The target is the DNA/RNA-binding protein Alba, from a Thermoplasmata archaeon.

Target sequence: MTPRGGDDRPEIAYRETPTGHPIVFIGQKPTMTYVFQLVAQLHSGAGAVIVKARGNAIGKAVDVVEVVRRRLLQGQVTIGPISIDTERLTNRDGRDANVSSITISVARTASEPAPPAPPK

Starting binder, a 66-residue minibinder: DFEIYRELFIFFKEFGGSRKEFLKLMKEQVKKSGISKEEAKEIAKMLKEEDENFDLEEFFEIIFEQ

Computed backbone of the complex, before any changes:
Amino acid sequence: MTPRGGDDRPEIAYRETPTGHPIVFIGQKPTMTYVFQLVAQLHSGAGAVIVKARGNAIGKAVDVVEVVRRRLLQGQVTIGPISIDTERLTNRDGRDANVSSITISVARTASEPAPPAPPK
Amino acid sequence: DFEIYRELFIFFKEFGGSRKEFLKLMKEQVKKSGISKEEAKEIAKMLKEEDENFDLEEFFEIIFEQ
């Protein structure tokens, strides 16, 4: 069993949807990095993006989503389901710890979002 | 279409983000999304319109550096 190089999240079992949504894991990089990534994924045609964070990163995840929703993509995204959980993670010392987690689904607005007004 | 990159640029400047950080994110986005060289030129032109001090040479050097 390799110590993870950066993939210690449980395998997310999607419900057999043909399309998996991209996931943005909030980590130690600046908030702006994750804002950029979330916006870029939604703009590139992703119907939804899953934002995940654990422990001390949870507040940053909320900040990222709110900046995108309120500032950068006003009226173009909806916060979808939010779930919270406890994840058991193995520390660098080999000890287990229970860590709070959040999963925020951020979707393009389901009703035809107001794209630029139709041309005249 | 690429208007979102103008909005991201404004956000970065307003919140004190560094120009170098923004360009690194753009490089990653260009590679991941398959943005063509022509499309990157459109983005650069848009960013220059937003900020007269935007350095086009630096943008292209970073974006297309292997």

All structures here are computer models, and every binding effect is predicted from them rather than measured.

## Step 1: Position 2

Problem: Rank F2L against the starting design, our first template: which is predicted to bind more strongly?

Solution: The template is predicted to bind more strongly, and we keep it. The binder's Phe2 sits in the opening loop with no lasting target contact, yet the leucine variant cannot be placed reliably. The contacts do not explain the loss.

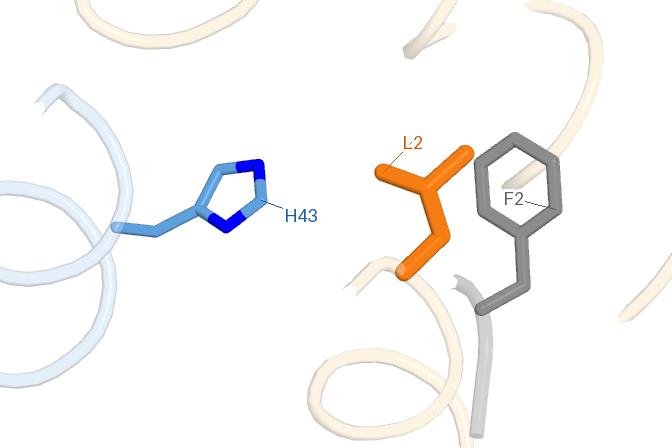
F2L near target His43, with the old side chain in gray, the new one in orange and target residues in blue. Dashes in these pictures mark polar contacts in a single prediction; the discussion ignores those that don't recur across predictions.

## Step 2: Position 4

Problem: Does I4L strengthen the binder's predicted hold on the target?

Solution: No, predicted binding gets far weaker. Ile4, in the binder's first helix, rests against target Val39 and His43, whereas the leucine variant finds no convincing pose. The two residues are isomers that branch at different carbons, so shape probably matters here as well as hydrophobicity.

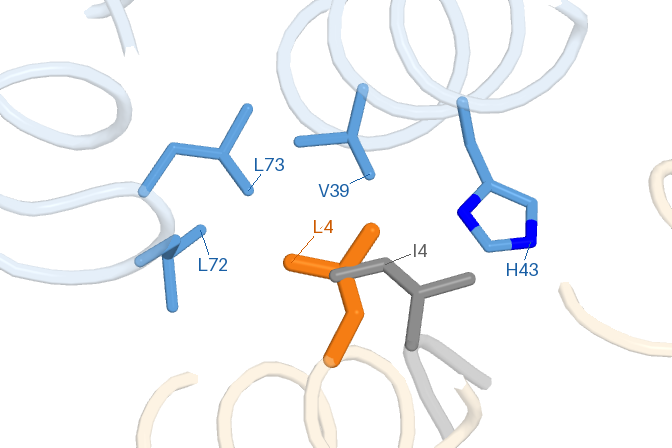
I4L with target Val39, His43, Leu72 and Leu73.

## Step 3: Position 12

Problem: Is the binder predicted to be worse than the template after F12R?

Solution: Yes, it is predicted to bind far worse. The first helix's Phe12 lies against target Met32 and Phe36. With arginine, the binder's placement becomes uncertain, plausibly because a charged group is costly to bury among nonpolar side chains.

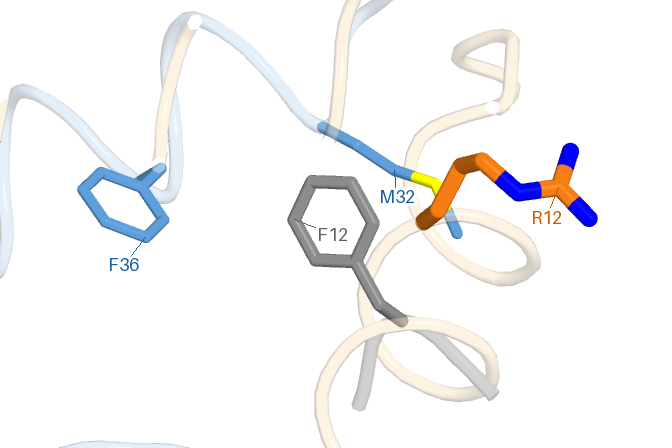
F12R laid onto the template's pose, with target Met32 and Phe36.

## Step 4: Positions 14, 16 and 33

Problem: Which should bind more strongly in the model, E14Q/G16N/S33K or the template?

Solution: The template, by a wide predicted margin. Binder Glu14, in the first helix, forms a salt bridge with target Arg71, while Gly16 in the loop and Ser33 in the second helix make no consistent contact. The variant has no dependable pose. Neutral glutamine cannot supply the salt bridge, but we cannot separate that from the other swaps.

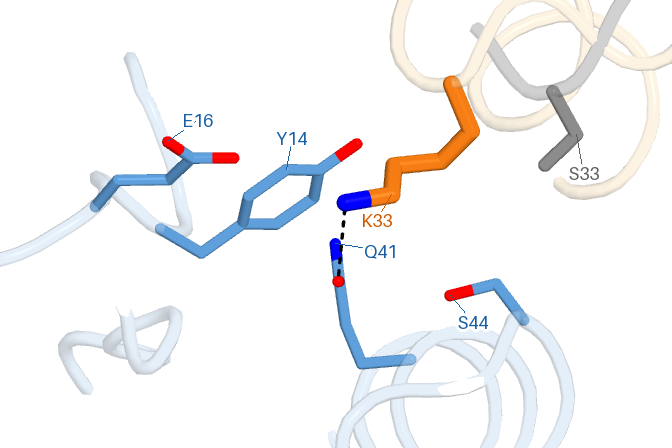
S33K with target Tyr14, Glu16, Gln41 and Ser44.

## Step 5: Position 17

Problem: Does G17M tighten the modelled grip on the target?

Solution: No, predicted binding stays roughly where it was, and the template stands. Gly17, in a binder loop, only grazes target Met32, and methionine does no more. The added side chain apparently finds little to grip.

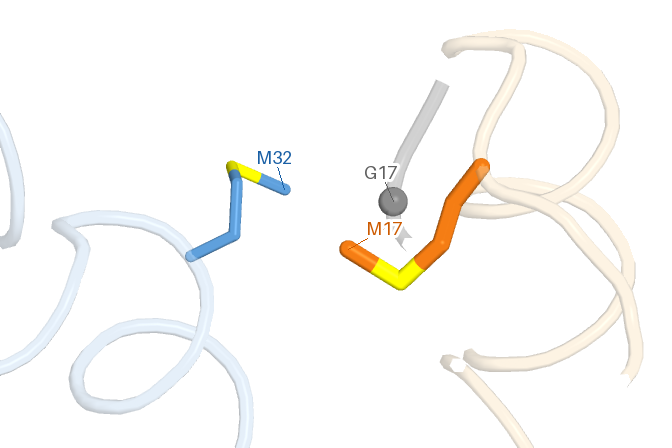
G17M beside target Met32.

## Step 6: Position 5

Problem: Is Y5H expected to leave us with a worse binder?

Solution: Yes, predicted binding is much worse. Tyr5, in the binder's first helix, leans on target Phe36; with histidine, no trustworthy pose emerges. The smaller, more polar ring may be a poor partner for that phenylalanine.

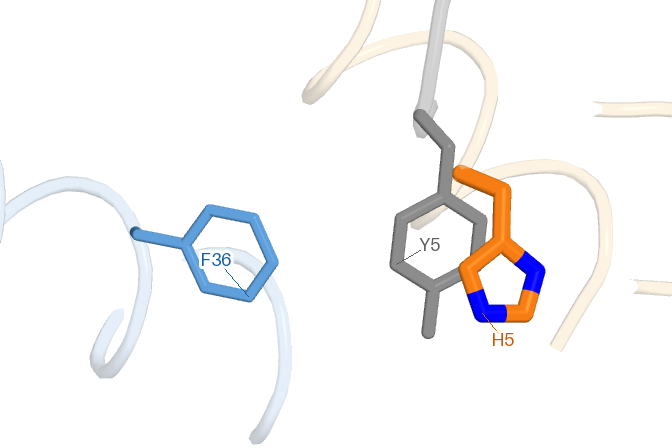
Y5H laid onto the template's pose, beside target Phe36.

## Step 7: Position 1

Problem: Set D1S against the template: which has the stronger predicted binding?

Solution: The variant appears stronger in the model and becomes the template. At the binder's N-terminus, aspartate and serine both make a backbone hydrogen bond to target His43, so the contacts do not account for the gain. Perhaps a small, neutral side chain is easier to accommodate.

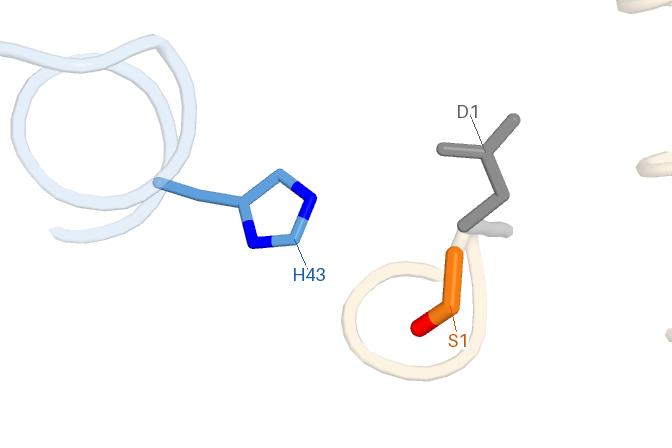
D1S beside target His43.

## Step 8: Positions 26, 29 and 32

Problem: Does M26L/Q29E/K32R strengthen predicted binding?

Solution: Yes, the model has it binding more strongly, and all three swaps enter the template. They lie in the binder's second helix. Leu26 keeps methionine's contact with target Phe36. Gln29 packed against target Phe36 and Ala40 and hydrogen-bonded to Ser44; Glu29 retains only Ala40. Lys32 merely brushed target Tyr14 and Gln41, but Arg32 now hydrogen-bonds to Ser44. Elsewhere, binder Glu21 loses its hydrogen bond to target Thr33.

Arginine's long reach and multiple donors suit a serine hydroxyl, though no single swap can claim the gain.

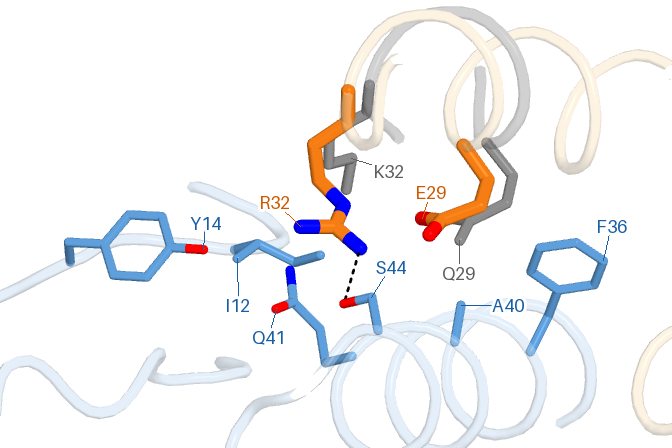
Q29E and K32R with target Ile12, Tyr14, Phe36, Ala40, Gln41 and Ser44.

## Step 9: Position 29

Problem: After E29K, is the binder predicted to be worse than the template?

Solution: Yes, far worse by prediction. Binder Glu29 sits against target Ala40, while lysine makes only glancing contact with Ala40 and Phe36. The reversed charge may be unwelcome about one helical turn from the binder's own Arg32.

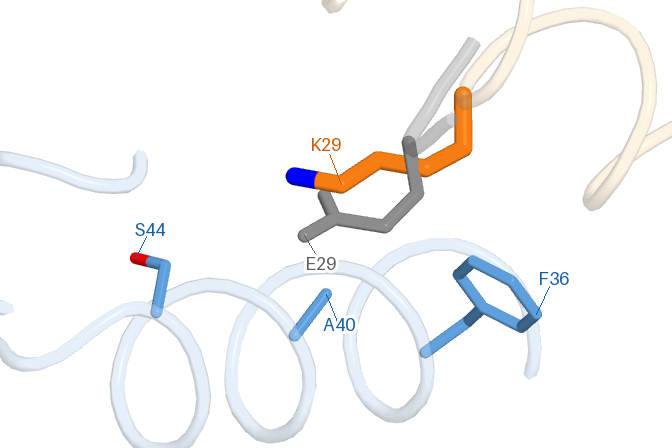
E29K with target Phe36, Ala40 and Ser44.

## Step 10: Positions 7, 12 and 22

Problem: Rank E7D/F12W/F22I against the template: which is expected to bind more strongly?

Solution: The template is predicted to be far stronger. On the binder, Glu7 skims target Leu72, Phe12 meets Met32 and Phe36, and the second helix's Phe22 also meets Phe36. The variant cannot be positioned with confidence. Enlarging one ring and removing another could spoil the fit around Phe36, but the swaps cannot be judged individually.

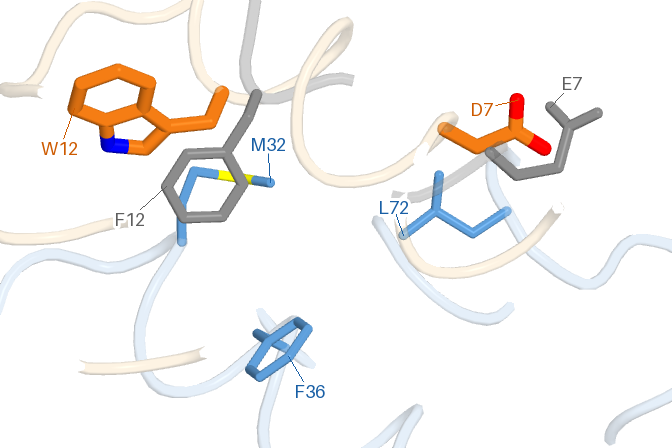
F12W and E7D with target Met32, Phe36 and Leu72.

## Step 11: Position 29

Problem: Does E29G improve the computed hold on the target?

Solution: No, predicted binding is about level, so Glu29 stays. Its packing against target Ala40 gives way to faint glycine contacts with Phe36, Gln37 and Ala40. The pose shifts: binder Phe2 gains target His43, and Tyr5 trades Phe36 for Val39 and His43. These contacts may compensate. Since glutamate can go, lysine's penalty probably came from something lysine adds.

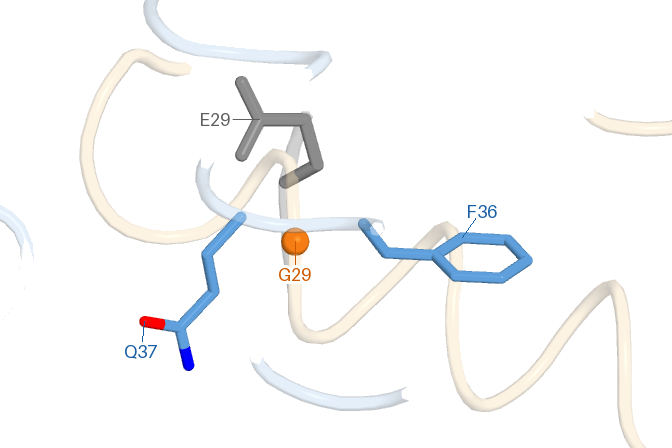
E29G with target Phe36 and Gln37, the old binder laid onto the new pose.

## Step 12: Positions 1, 8 and 29

Problem: Is S1T/L8W/E29Q a worse binder in the model?

Solution: Yes, it is predicted to bind much worse. In the template, Ser1 bonds through its backbone to target His43, the first helix's Leu8 nestles among Phe36, Val39 and Leu72, and Glu29 meets Ala40. The variant yields no reliable pose. Tryptophan might overfill leucine's space, although the other swaps may contribute.

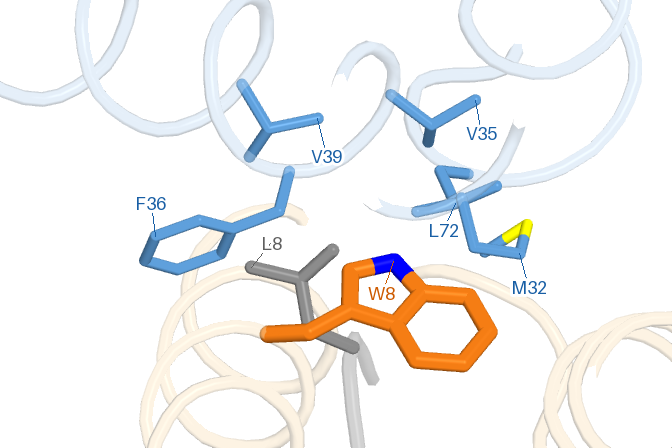
L8W with target Met32, Val35, Phe36, Val39 and Leu72.

## Step 13: Position 1

Problem: Between S1Y and the template, which is predicted to bind more strongly?

Solution: The template, and the predicted gap is large. Tyrosine preserves the binder's backbone hydrogen bond to target His43 and even adds packing against it, so the contacts leave the loss unexplained. Bulk may be unwelcome at this terminus.

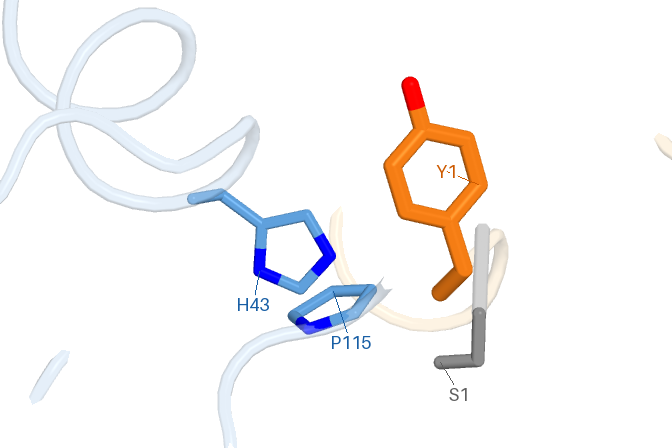
S1Y with target His43 and Pro115.

## Step 14: Position 5

Problem: Does Y5Q make the modelled binding stronger?

Solution: No, predicted binding weakens sharply. The binder's Tyr5 packs against target Phe36, but the glutamine variant has no well-defined placement. Taken with histidine, this suggests that the position needs a broad aromatic face that smaller polar residues cannot offer.

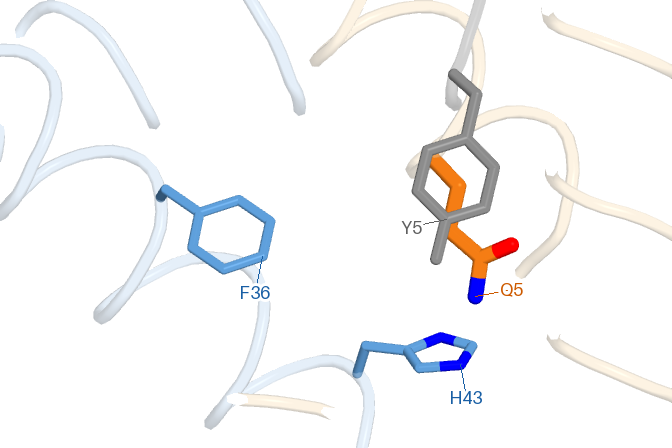
Y5Q with target Phe36 and His43.

## Step 15: Position 12

Problem: Is the binder expected to be worse than the template after F12L?

Solution: Yes, it is predicted to bind worse. Binder Phe12 reaches both target Met32 and Phe36, whereas leucine reaches only Met32. Leucine still supports a pose, as arginine did not, so nonpolar character seems to do part of the job and the ring's size or shape the rest.

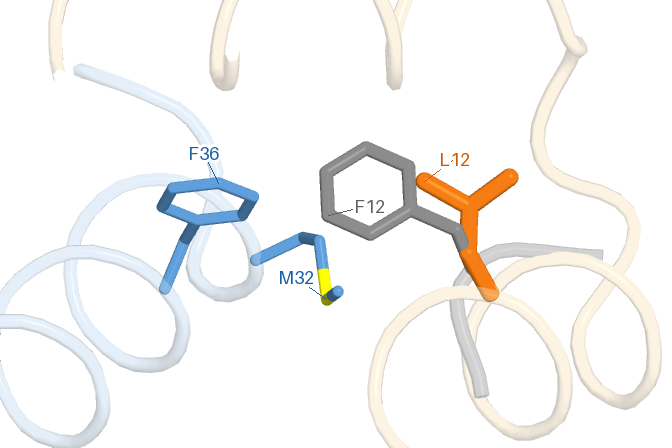
F12L with target Met32 and Phe36.

## Step 16: Positions 21, 26 and 32

Problem: Rank E21D/L26T/R32L against the template: which does the prediction favor?

Solution: The template is predicted to bind far more strongly. Along the binder's second helix, Glu21 hardly reaches target Thr33, Leu26 rests on Phe36, and Arg32 hydrogen-bonds to Ser44. The variant's pose is unresolved. Threonine offers less nonpolar surface and leucine's side chain cannot hydrogen-bond, but we cannot apportion the loss.

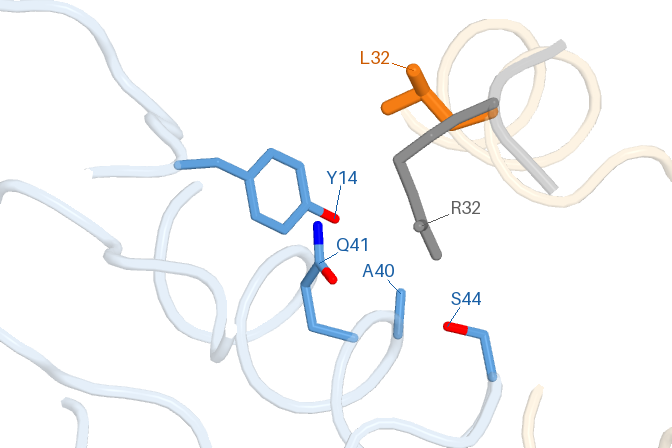
R32L laid onto the template's pose, with target Tyr14, Ala40, Gln41 and Ser44.

## Step 17: Position 7

Problem: Does E7W strengthen the binder's predicted hold?

Solution: No, predicted binding is essentially unchanged, and we keep Glu7. That first-helix glutamate just brushes target Leu72; tryptophan instead lies against Pro116, Ala117, Pro118 and Pro119 in the target's tail. Binder Ile10 also gains Pro119, while Phe11 loses target Val67. The proline-rich tail may be too mobile to reward the extra contact.

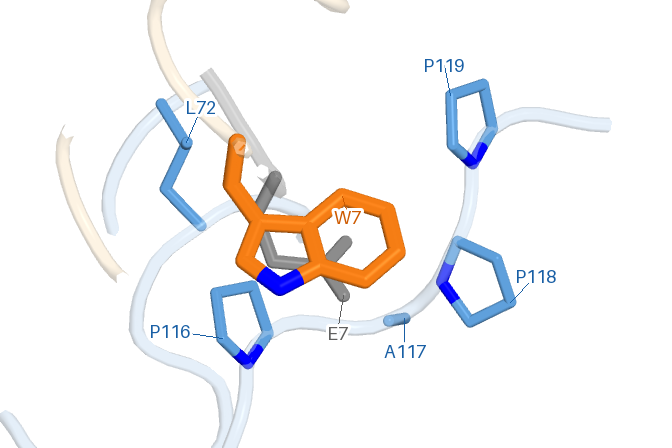
E7W with target Leu72, Pro116, Ala117, Pro118 and Pro119.

## Step 18: Position 8

Problem: Does the model make L8E a worse binder than the template?

Solution: Yes, predicted binding is far worse. Binder Leu8 fits among target Phe36, Val39 and Leu72, and with glutamate no credible pose is found. A carboxylate would probably have to shed water here with no polar partner in return.

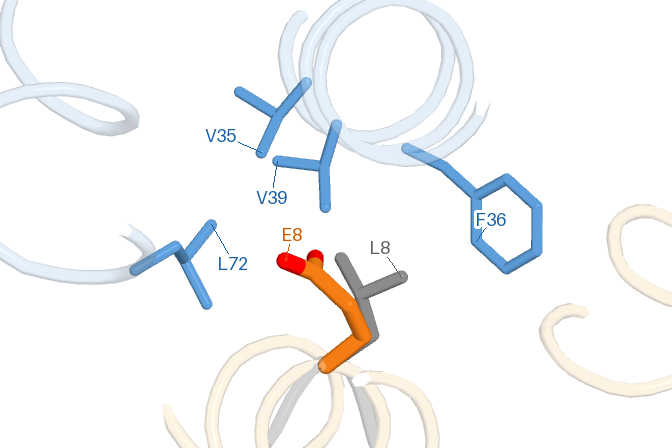
L8E laid onto the template's pose, with target Val35, Phe36, Val39 and Leu72.

## Step 19: Position 11

Problem: Which is predicted to bind more strongly, F11L or the template?

Solution: The variant is predicted to be stronger and becomes the template. Phe11, in the binder's first helix, touches target Met32, Val35, Val67, Arg71 and Leu72. Leucine keeps Met32, Arg71 and Leu72 but gives up both valines. Lost contacts do not explain a gain, though the smaller side chain may let the helix settle more comfortably.

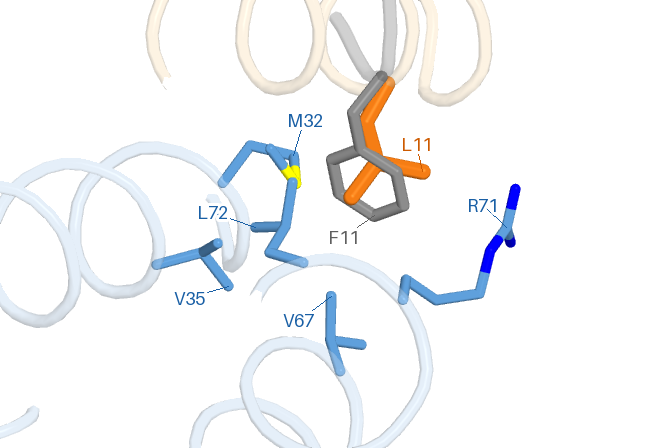
F11L with target Met32, Val35, Val67, Arg71 and Leu72.

## What the target wants

The best design carries D1S/F11L/M26L/Q29E/K32R. It is predicted to bind far better than the starting design, and its interface is modelled with confidence.

Final sequence: SFEIYRELFILFKEFGGSRKEFLKLLKEEVKRSGISKEEAKEIAKMLKEEDENFDLEEFFEIIFEQ

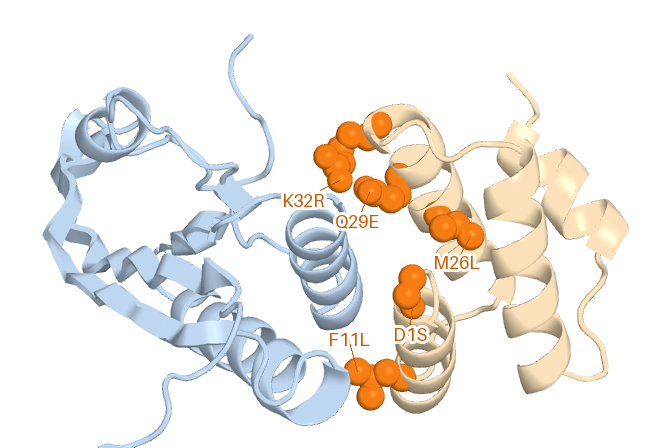
The final complex, with the target pale blue, the binder pale orange and side chains that differ from the start as orange spheres.

The predictions favor a closely fitted, largely nonpolar face centered on target Phe36. In the final model, binder Tyr5, Leu8, Phe22, Leu25, Leu26 and Glu29 surround that ring. Binder Leu11, Phe12 and Phe15 cover target Met32, and Ile4 meets Val39 and His43. Single swaps support isoleucine at binder position 4, tyrosine at 5, leucine at 8 and 11, and phenylalanine at 12, even though Phe12 now packs only against Met32.

Around this core, the favored design has a small, neutral Ser1 bonding through its backbone to target His43, Glu14 pairing with target Arg71, and Arg32 bonding to target Ser44. The latter two were changed only alongside other residues, so their individual worth is uncertain.

The predictions argue against leucine at binder positions 2, 4 and 12, charge at 8 or 12, smaller polar residues at 5, lysine at 29 and tyrosine at 1. Extra bulk at 7 or 17 brings no predicted benefit. Overall, they favor a side chain that fits its place over one that simply touches more of the target.